# Side-chain edits in a minibinder against an RsbRD N-terminal domain-containing protein

The target was the RsbT co-antagonist protein RsbRD N-terminal domain-containing protein from Desulfobacterales.

Target sequence: MDSYEAFIAFSQSEKIKSALIWISHSLEQLSSFSAGEKQGAEKIIRTLLGMIAHETHLSRRLARGETWKEVAKHIDQAMVMIYSGVPQEATFHLTRALTQVTSISHESMSVLKEKGFFENEE

Starting binder sequence: NKFLVAMLAKKIKTNLDEGKLVVTNFEKKGSSDPEIKEEALEALDIVKDSAKEALELIAYILGLPDDDVKDDILDKIDDFFDDLEDKVESYN

Computed backbone of the complex, before any changes:
């Protein structure tokens, strides 16, 4: 992993992680909604997850790494759970995606440290 | 560089939030499954270590790599994740 790939992986992983956290909180709130409100909220959540899936595929192309493929898989599984009427199951798959995104963030941060990126920011 | 410090500080915050989500999901979904329990504990360890490394880098950027304030915050991160791990460990 070169410095360019590591910077992209670090930046993208933190963006995707933040979005997945917010989506996970939104899914936790669905139980407090009426059936009509819940269905509308689920449509918005699916749209946001589709946007994050796109960001994940972009990150995979730019930074390369099999871990991005697994992140995309877990996001797709969460989408399936929402479509299947069990959005509470989606949070399980999103938590797995979050762990893998955090691993990418950590690895990329370590590469940037090794290449002196943080030394040159003073 | 204030931008890099801000990014690393945000990463620490999101890692704390992620840790809480790991526990919440474990408590609701997998608290009786030993494989899911082990997965949750591993995830908490990864998230904790990543947060602590980010703090080390903040201190390095600010020119304070051996500062007592940094060490105190590292201990607080450890305490935060110890509490989360204890919650997960309390299930059979």

All complexes described here were computer models, and all binding outcomes were predictions drawn from them, not measurements.

## Lys11→Phe and Thr14→Leu

With Lys11→Phe and Thr14→Leu in the binder's first helix, the modelled complex seemed far more loosely bound than with the starting design. Lys11 had formed a salt bridge with target Glu14 and a hydrogen bond to target Ser105, while Thr14 had hydrogen-bonded to target Glu14 and Lys17. Neither hydrophobic replacement could supply such bonds, a plausible reason why the variant found no reliable binding position. The starting design remained the current lead.

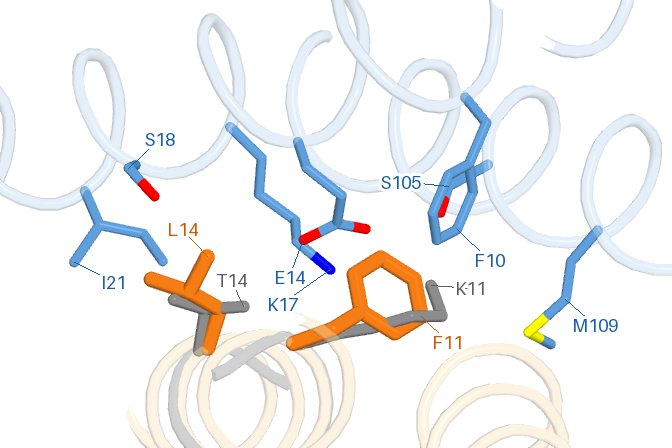
Lys11→Phe and Thr14→Leu overlaid on the earlier pose near target Phe10, Glu14 and Lys17, with old side chains gray, new ones orange and target residues blue. The close-ups each come from a single predicted structure, whose polar contacts are dashed; the text counts only contacts that most of the models share.

## Leu4→Ile

Introduced into the current lead, Leu4→Ile produced no net change in predicted binding. Near the start of the first helix, leucine had rested against target Phe117 and Phe118, whereas isoleucine reached only Phe118. The Phe117 contact thus appeared dispensable. The edit was not kept.

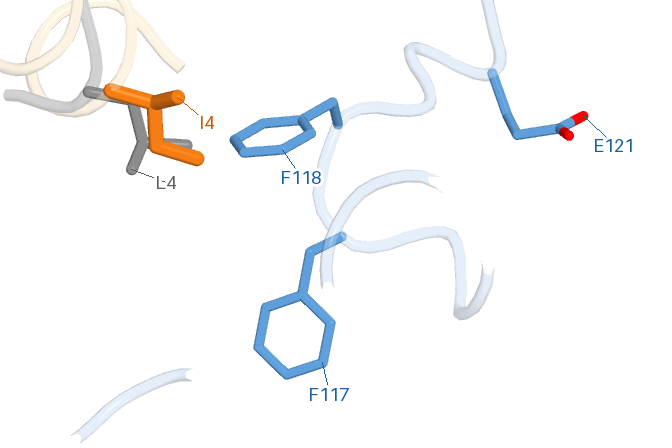
Leu4→Ile beside target Phe117 and Phe118.

## Glu18→Gln and Leu57→Trp

Here Glu18→Gln and Leu57→Trp lowered predicted binding. In the first helix, Gln18 preserved the contact with target Leu98 and the hydrogen bond to Thr102, while its bond to the target backbone shifted from Thr99 to Leu98. In the second helix, Trp57 still met target Lys113 and Phe118 but lost Met109. Binder Leu4 and Ser50 also lost contacts, so the bulky ring may have disturbed the fit, although neither edit was tested alone. Both were discarded.

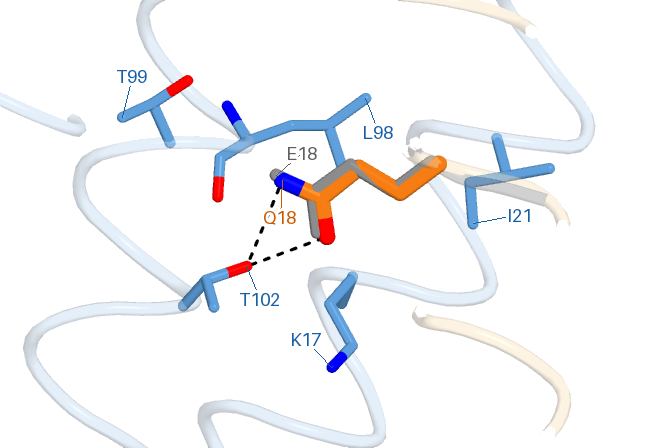
Glu18→Gln near target Leu98, Thr99 and Thr102.

## Ser50→Leu and Leu57→Phe

With Ser50→Leu and Leu57→Phe, the complex was predicted to be far more loosely bound. Ser50 had lain against target His106, and Leu57 against target Met109, Lys113 and Phe118. Enlarging both may have crowded this face of the second helix, but the model gave no dependable arrangement in which to check. The current lead stood.

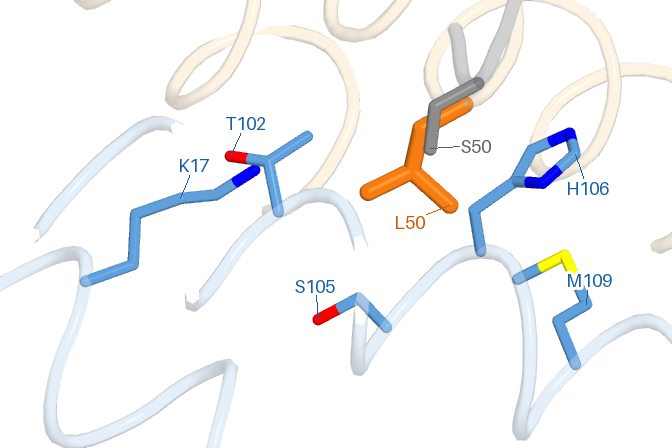
Ser50→Leu near target Thr102, His106 and Met109.

## Asn15→Ile and Leu57→Glu

Introduced into the current lead, Asn15→Ile and Leu57→Glu produced a large loss in predicted binding, and the binder could not be placed with confidence. Isoleucine could not reproduce the hydrogen bond from Asn15 to target Lys17. Glutamate brought a charge to a site that had faced the nonpolar target residues Met109 and Phe118. Either mismatch could have contributed, and neither edit was retained.

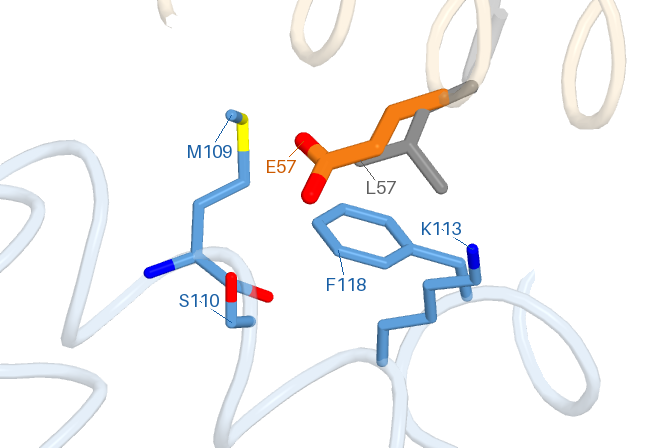
Leu57→Glu overlaid on the earlier pose near target Met109, Lys113 and Phe118.

## Glu18→Thr

Here Glu18→Thr raised predicted binding. Glutamate had leaned on target Leu98 and hydrogen-bonded to Thr102 and the backbone of Thr99, whereas threonine only grazed target Lys17, Ile21, Leu98 and Thr102. Nearby, binder Thr14 gained packing against target Lys17, and binder Asn25 against target Thr95, though contacts were lost in the second helix. Burying a long, charged side chain may have cost more than its hydrogen bonds repaid. This variant became the current lead.

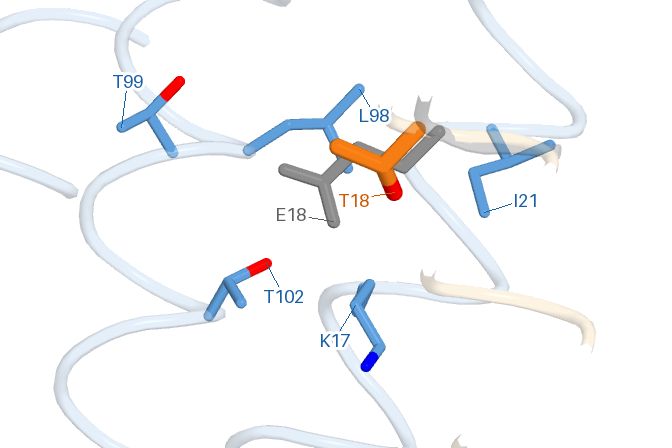
Glu18→Thr among target Lys17, Ile21, Leu98 and Thr102.

## Lys28→Arg and Ser50→Asn

With Lys28→Arg and Ser50→Asn, the modelled complex seemed just as tightly bound. Arginine maintained the lysine's salt bridge to target Glu28, and Asn50 touched target Thr102 as well as His106. Gains and losses along the first helix may have offset one another. These conservative edits were not carried forward.

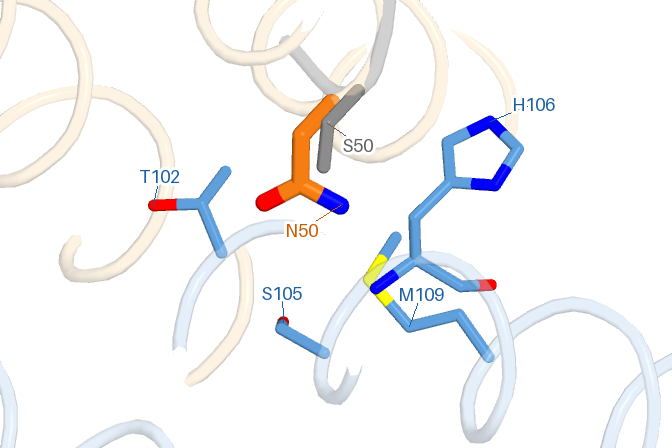
Ser50→Asn beside target Thr102 and His106.

## Leu57→Ala

Introduced into the current lead, Leu57→Ala produced a loss in predicted binding. Alanine still touched target Phe118 but was too short to reach Met109 and Lys113. New contacts from binder Met7 and Asn25 apparently did not make up for that packing, and the current lead kept its leucine.

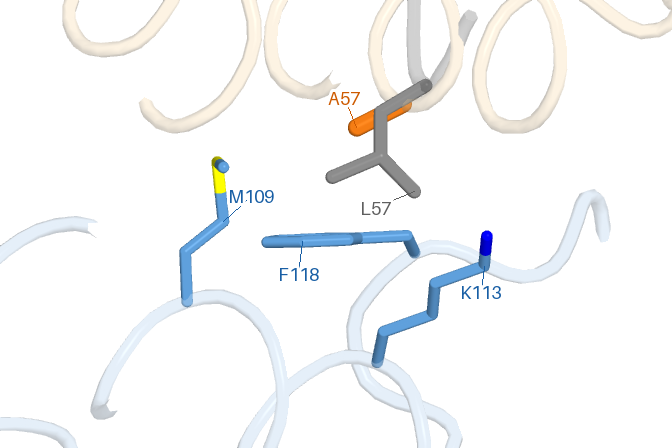
Leu57→Ala facing target Met109, Lys113 and Phe118.

## Asn25→Gln and Lys29→Leu

Here Asn25→Gln and Lys29→Leu, late in the first helix, kept predicted binding steady. Gln25 exchanged a hydrogen bond to the backbone of target Phe92 for bonds to target Glu28 and Thr91. Leu29 stayed against Phe92 but gave up the salt bridge to target Glu89. The changes may have cancelled out, and the pair was set aside.

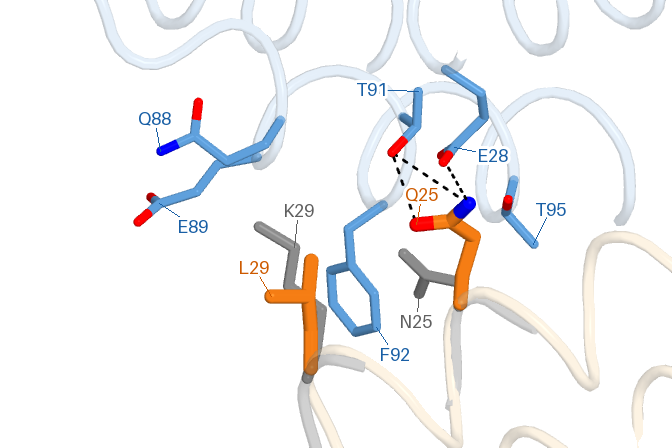
Asn25→Gln and Lys29→Leu near target Glu28, Glu89, Thr91 and Phe92.

## Lys11→Ser and Leu57→Ala

With Lys11→Ser and Leu57→Ala, the modelled complex seemed more tightly bound. Lys11 had paired with target Glu14 and reached Ser105 and Met109, but it had also sat close to the like charge of target Lys17. Serine avoided that repulsion, hydrogen-bonded to Glu14 and fitted against target Phe10. Ala57 again touched only target Phe118, while binder Glu53 gained a hydrogen bond to the backbone of target Ser110.

Because Leu57→Ala alone had been unfavorable in the same background, the gain pointed to Ser11, by itself or in cooperation with the alanine. Two shorter side chains may have let the helices settle better. Both edits entered the current lead.

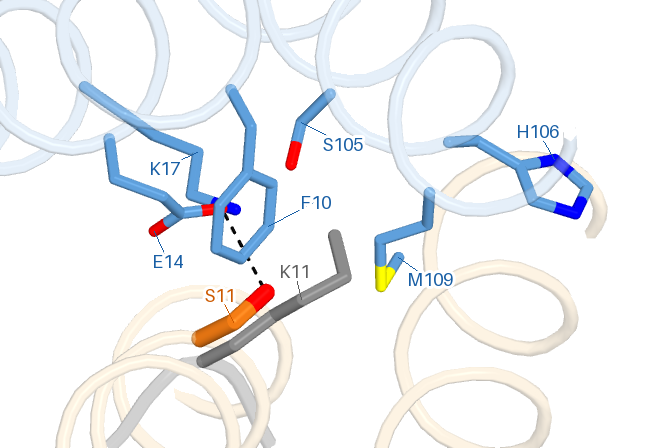
Lys11→Ser near target Phe10, Glu14 and Lys17.

## Asn15→Leu and Tyr60→Met

Introduced into the current lead, Asn15→Leu and Tyr60→Met produced a loss in predicted binding. Leu15 traded the hydrogen bond to target Lys17 for contact with target Thr102. Met60, late in the second helix, kept target Phe118 and added Lys113. Meanwhile, binder Ser11 lost its packing and binder Thr14 lost its bond to target Glu14. Disruption of this polar cluster was a plausible cause, though the edits were not separated. Both were dropped.

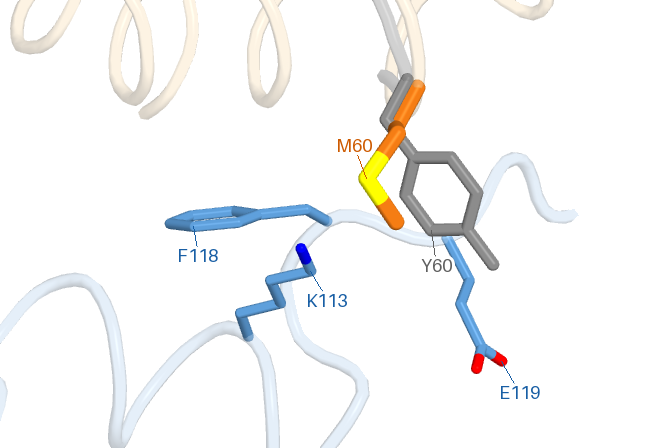
Tyr60→Met near target Lys113, Phe118 and Glu119.

## Thr24→Lys and Asn25→Glu

Here Thr24→Lys and Asn25→Glu raised predicted binding. Lys24, like the threonine before it, only brushed target Glu28. Glu25 preserved the packing against target Phe92 and Thr95, and added hydrogen bonds to Thr91 and the Phe92 backbone. It also approached the like charge of target Glu28, but binder Lys28 formed a salt bridge with that residue, perhaps easing the repulsion. The pair was carried forward, with the share of each edit unresolved.

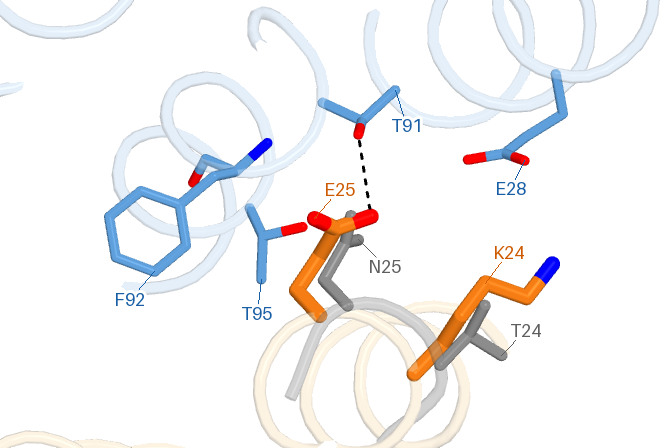
Asn25→Glu and Thr24→Lys near target Glu28, Thr91, Phe92 and Thr95.

## Ser31→Lys and Glu53→Leu

With Ser31→Lys and Glu53→Leu, the complex was predicted to be more tightly bound. Binder position 31 made no lasting target contact in either form. In the second helix, Leu53 gave up the glutamate's hydrogen bonds to target His106 and Ser110, but stayed against both and added Met109. Nonpolar packing plausibly suited that surface, although no variant isolated the leucine. Elsewhere, binder Phe26 engaged target Phe92 and Thr95, and binder Lys28 paired with target Glu89. Both edits joined the current lead.

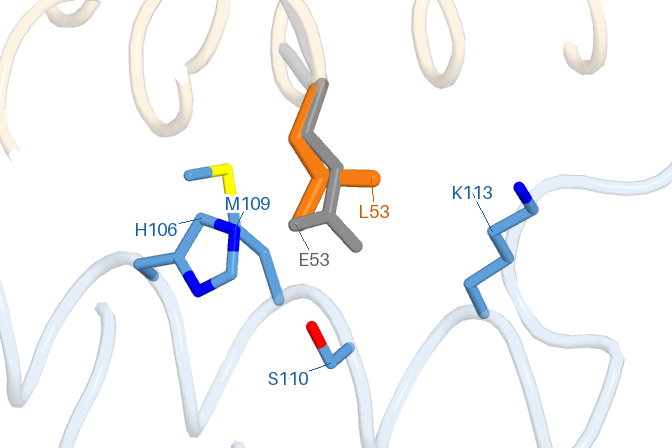
Glu53→Leu against target His106, Met109 and Ser110.

## Lys28→Arg

Introduced into the current lead, Lys28→Arg produced no net change in predicted binding. Both side chains formed a salt bridge with target Glu89, suggesting that either positive group served. Lysine was retained.

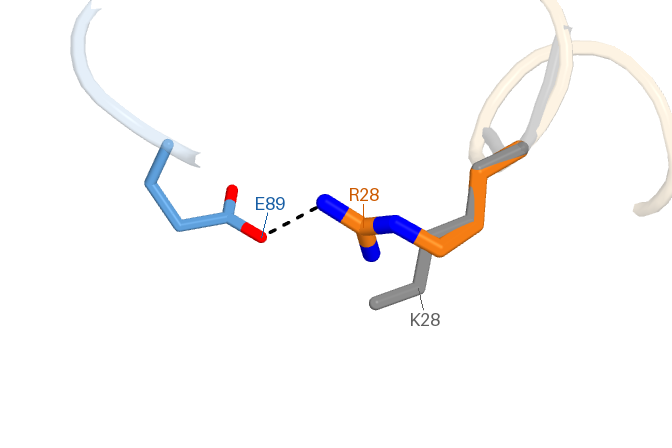
Lys28→Arg beside target Glu89.

## Thr14→Ser

Here Thr14→Ser kept predicted binding steady. Serine preserved the hydrogen bonds to target Glu14 and Lys17, while its packing shifted from target Ile21 to Lys17. The hydroxyl appeared to matter more than the methyl group. The current lead was unchanged.

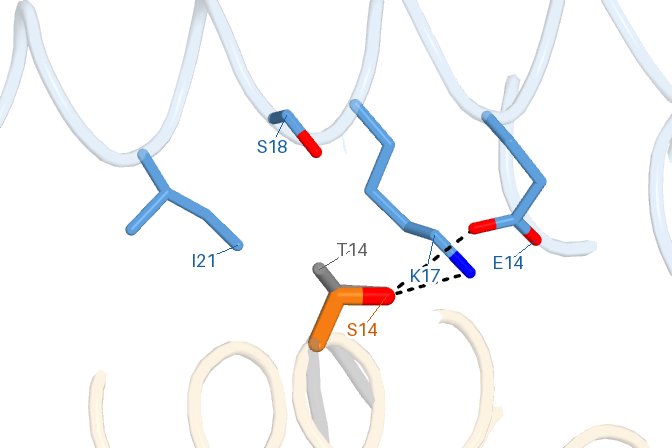
Thr14→Ser near target Glu14, Lys17 and Ile21.

## Ser11→Ala and Glu25→Pro

With Ser11→Ala and Glu25→Pro, the modelled complex seemed more loosely bound. Ala11 touched target Phe10 and Glu14 but could not hydrogen-bond to the latter. Pro25 lost the contacts with target Thr91 and Thr95, and neighboring binder Phe26 and Lys28 lost their partners too. Proline lacks the amide hydrogen that a helix normally uses, so local distortion was plausible, though the missing serine hydroxyl may also have counted. Neither edit was kept.

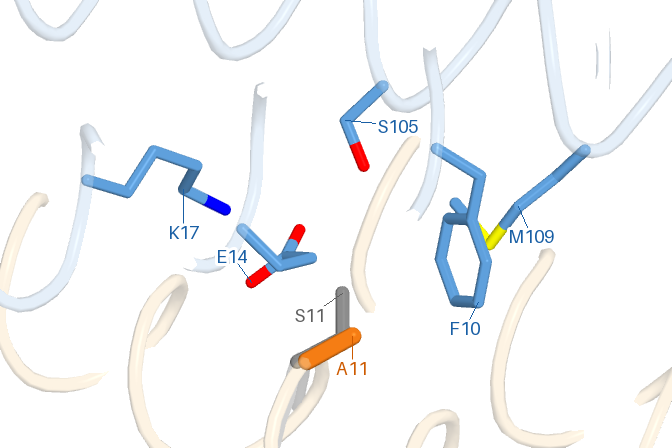
Ser11→Ala near target Phe10 and Glu14.

## The final design

The best design overall carried Lys11→Ser, Glu18→Thr, Thr24→Lys, Asn25→Glu, Ser31→Lys, Glu53→Leu and Leu57→Ala. It was predicted to bind far better than the starting design, and its interface was modelled with confidence.

Final binder sequence: NKFLVAMLAKSIKTNLDTGKLVVKEFEKKGKSDPEIKEEALEALDIVKDSAKLALEAIAYILGLPDDDVKDDILDKIDDFFDDLEDKVESYN

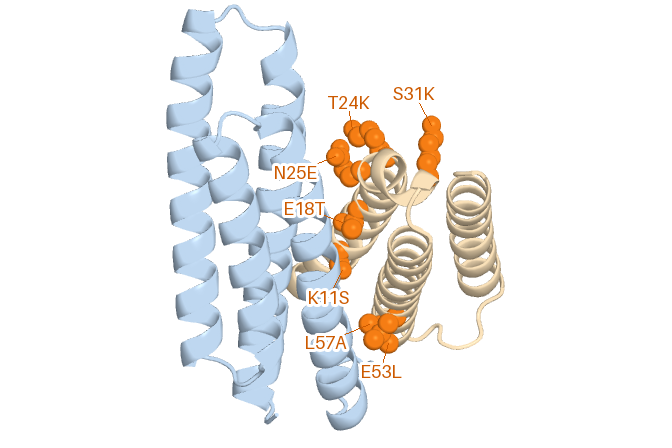
The final complex, with the target pale blue, the binder pale orange and side chains that differ from the start shown as orange spheres.

## What the target wants from a binder

Around target Glu14 and Lys17, the predictions favored compact hydrogen-bonding residues: Ser11, Thr14 or Ser14, and Asn15 of the binder. At position 18, facing target Leu98, threonine was preferred to glutamate.

Farther along the first helix, the favored design bonded Glu25 to target Thr91, laid Phe26 across target Phe92, Thr95 and Arg96, and set Val22 against Thr95. Salt bridges linked binder Lys24 to target Glu28, Lys28 and Lys29 to target Glu89, and the second helix's Glu39 to target Arg96. Arginine served equally at position 28.

Around target His106, Met109 and Phe118, the predictions favored mostly nonpolar packing. Binder Leu53 covered His106 and Met109, with a small polar residue at position 50 beside it, while Leu4, Leu8, Ala57, Tyr60 and Ile61 gathered around Phe118. Position 57 depended on context: alanine was worse than leucine as a lone edit but succeeded alongside Ser11.

The predictions argued against hydrophobic replacements at binder positions 11, 14 and 15, leucine at 50, an aromatic or acidic residue at 57, and proline at 25. Each was tested only with a second edit, so these cautions rest on pairs.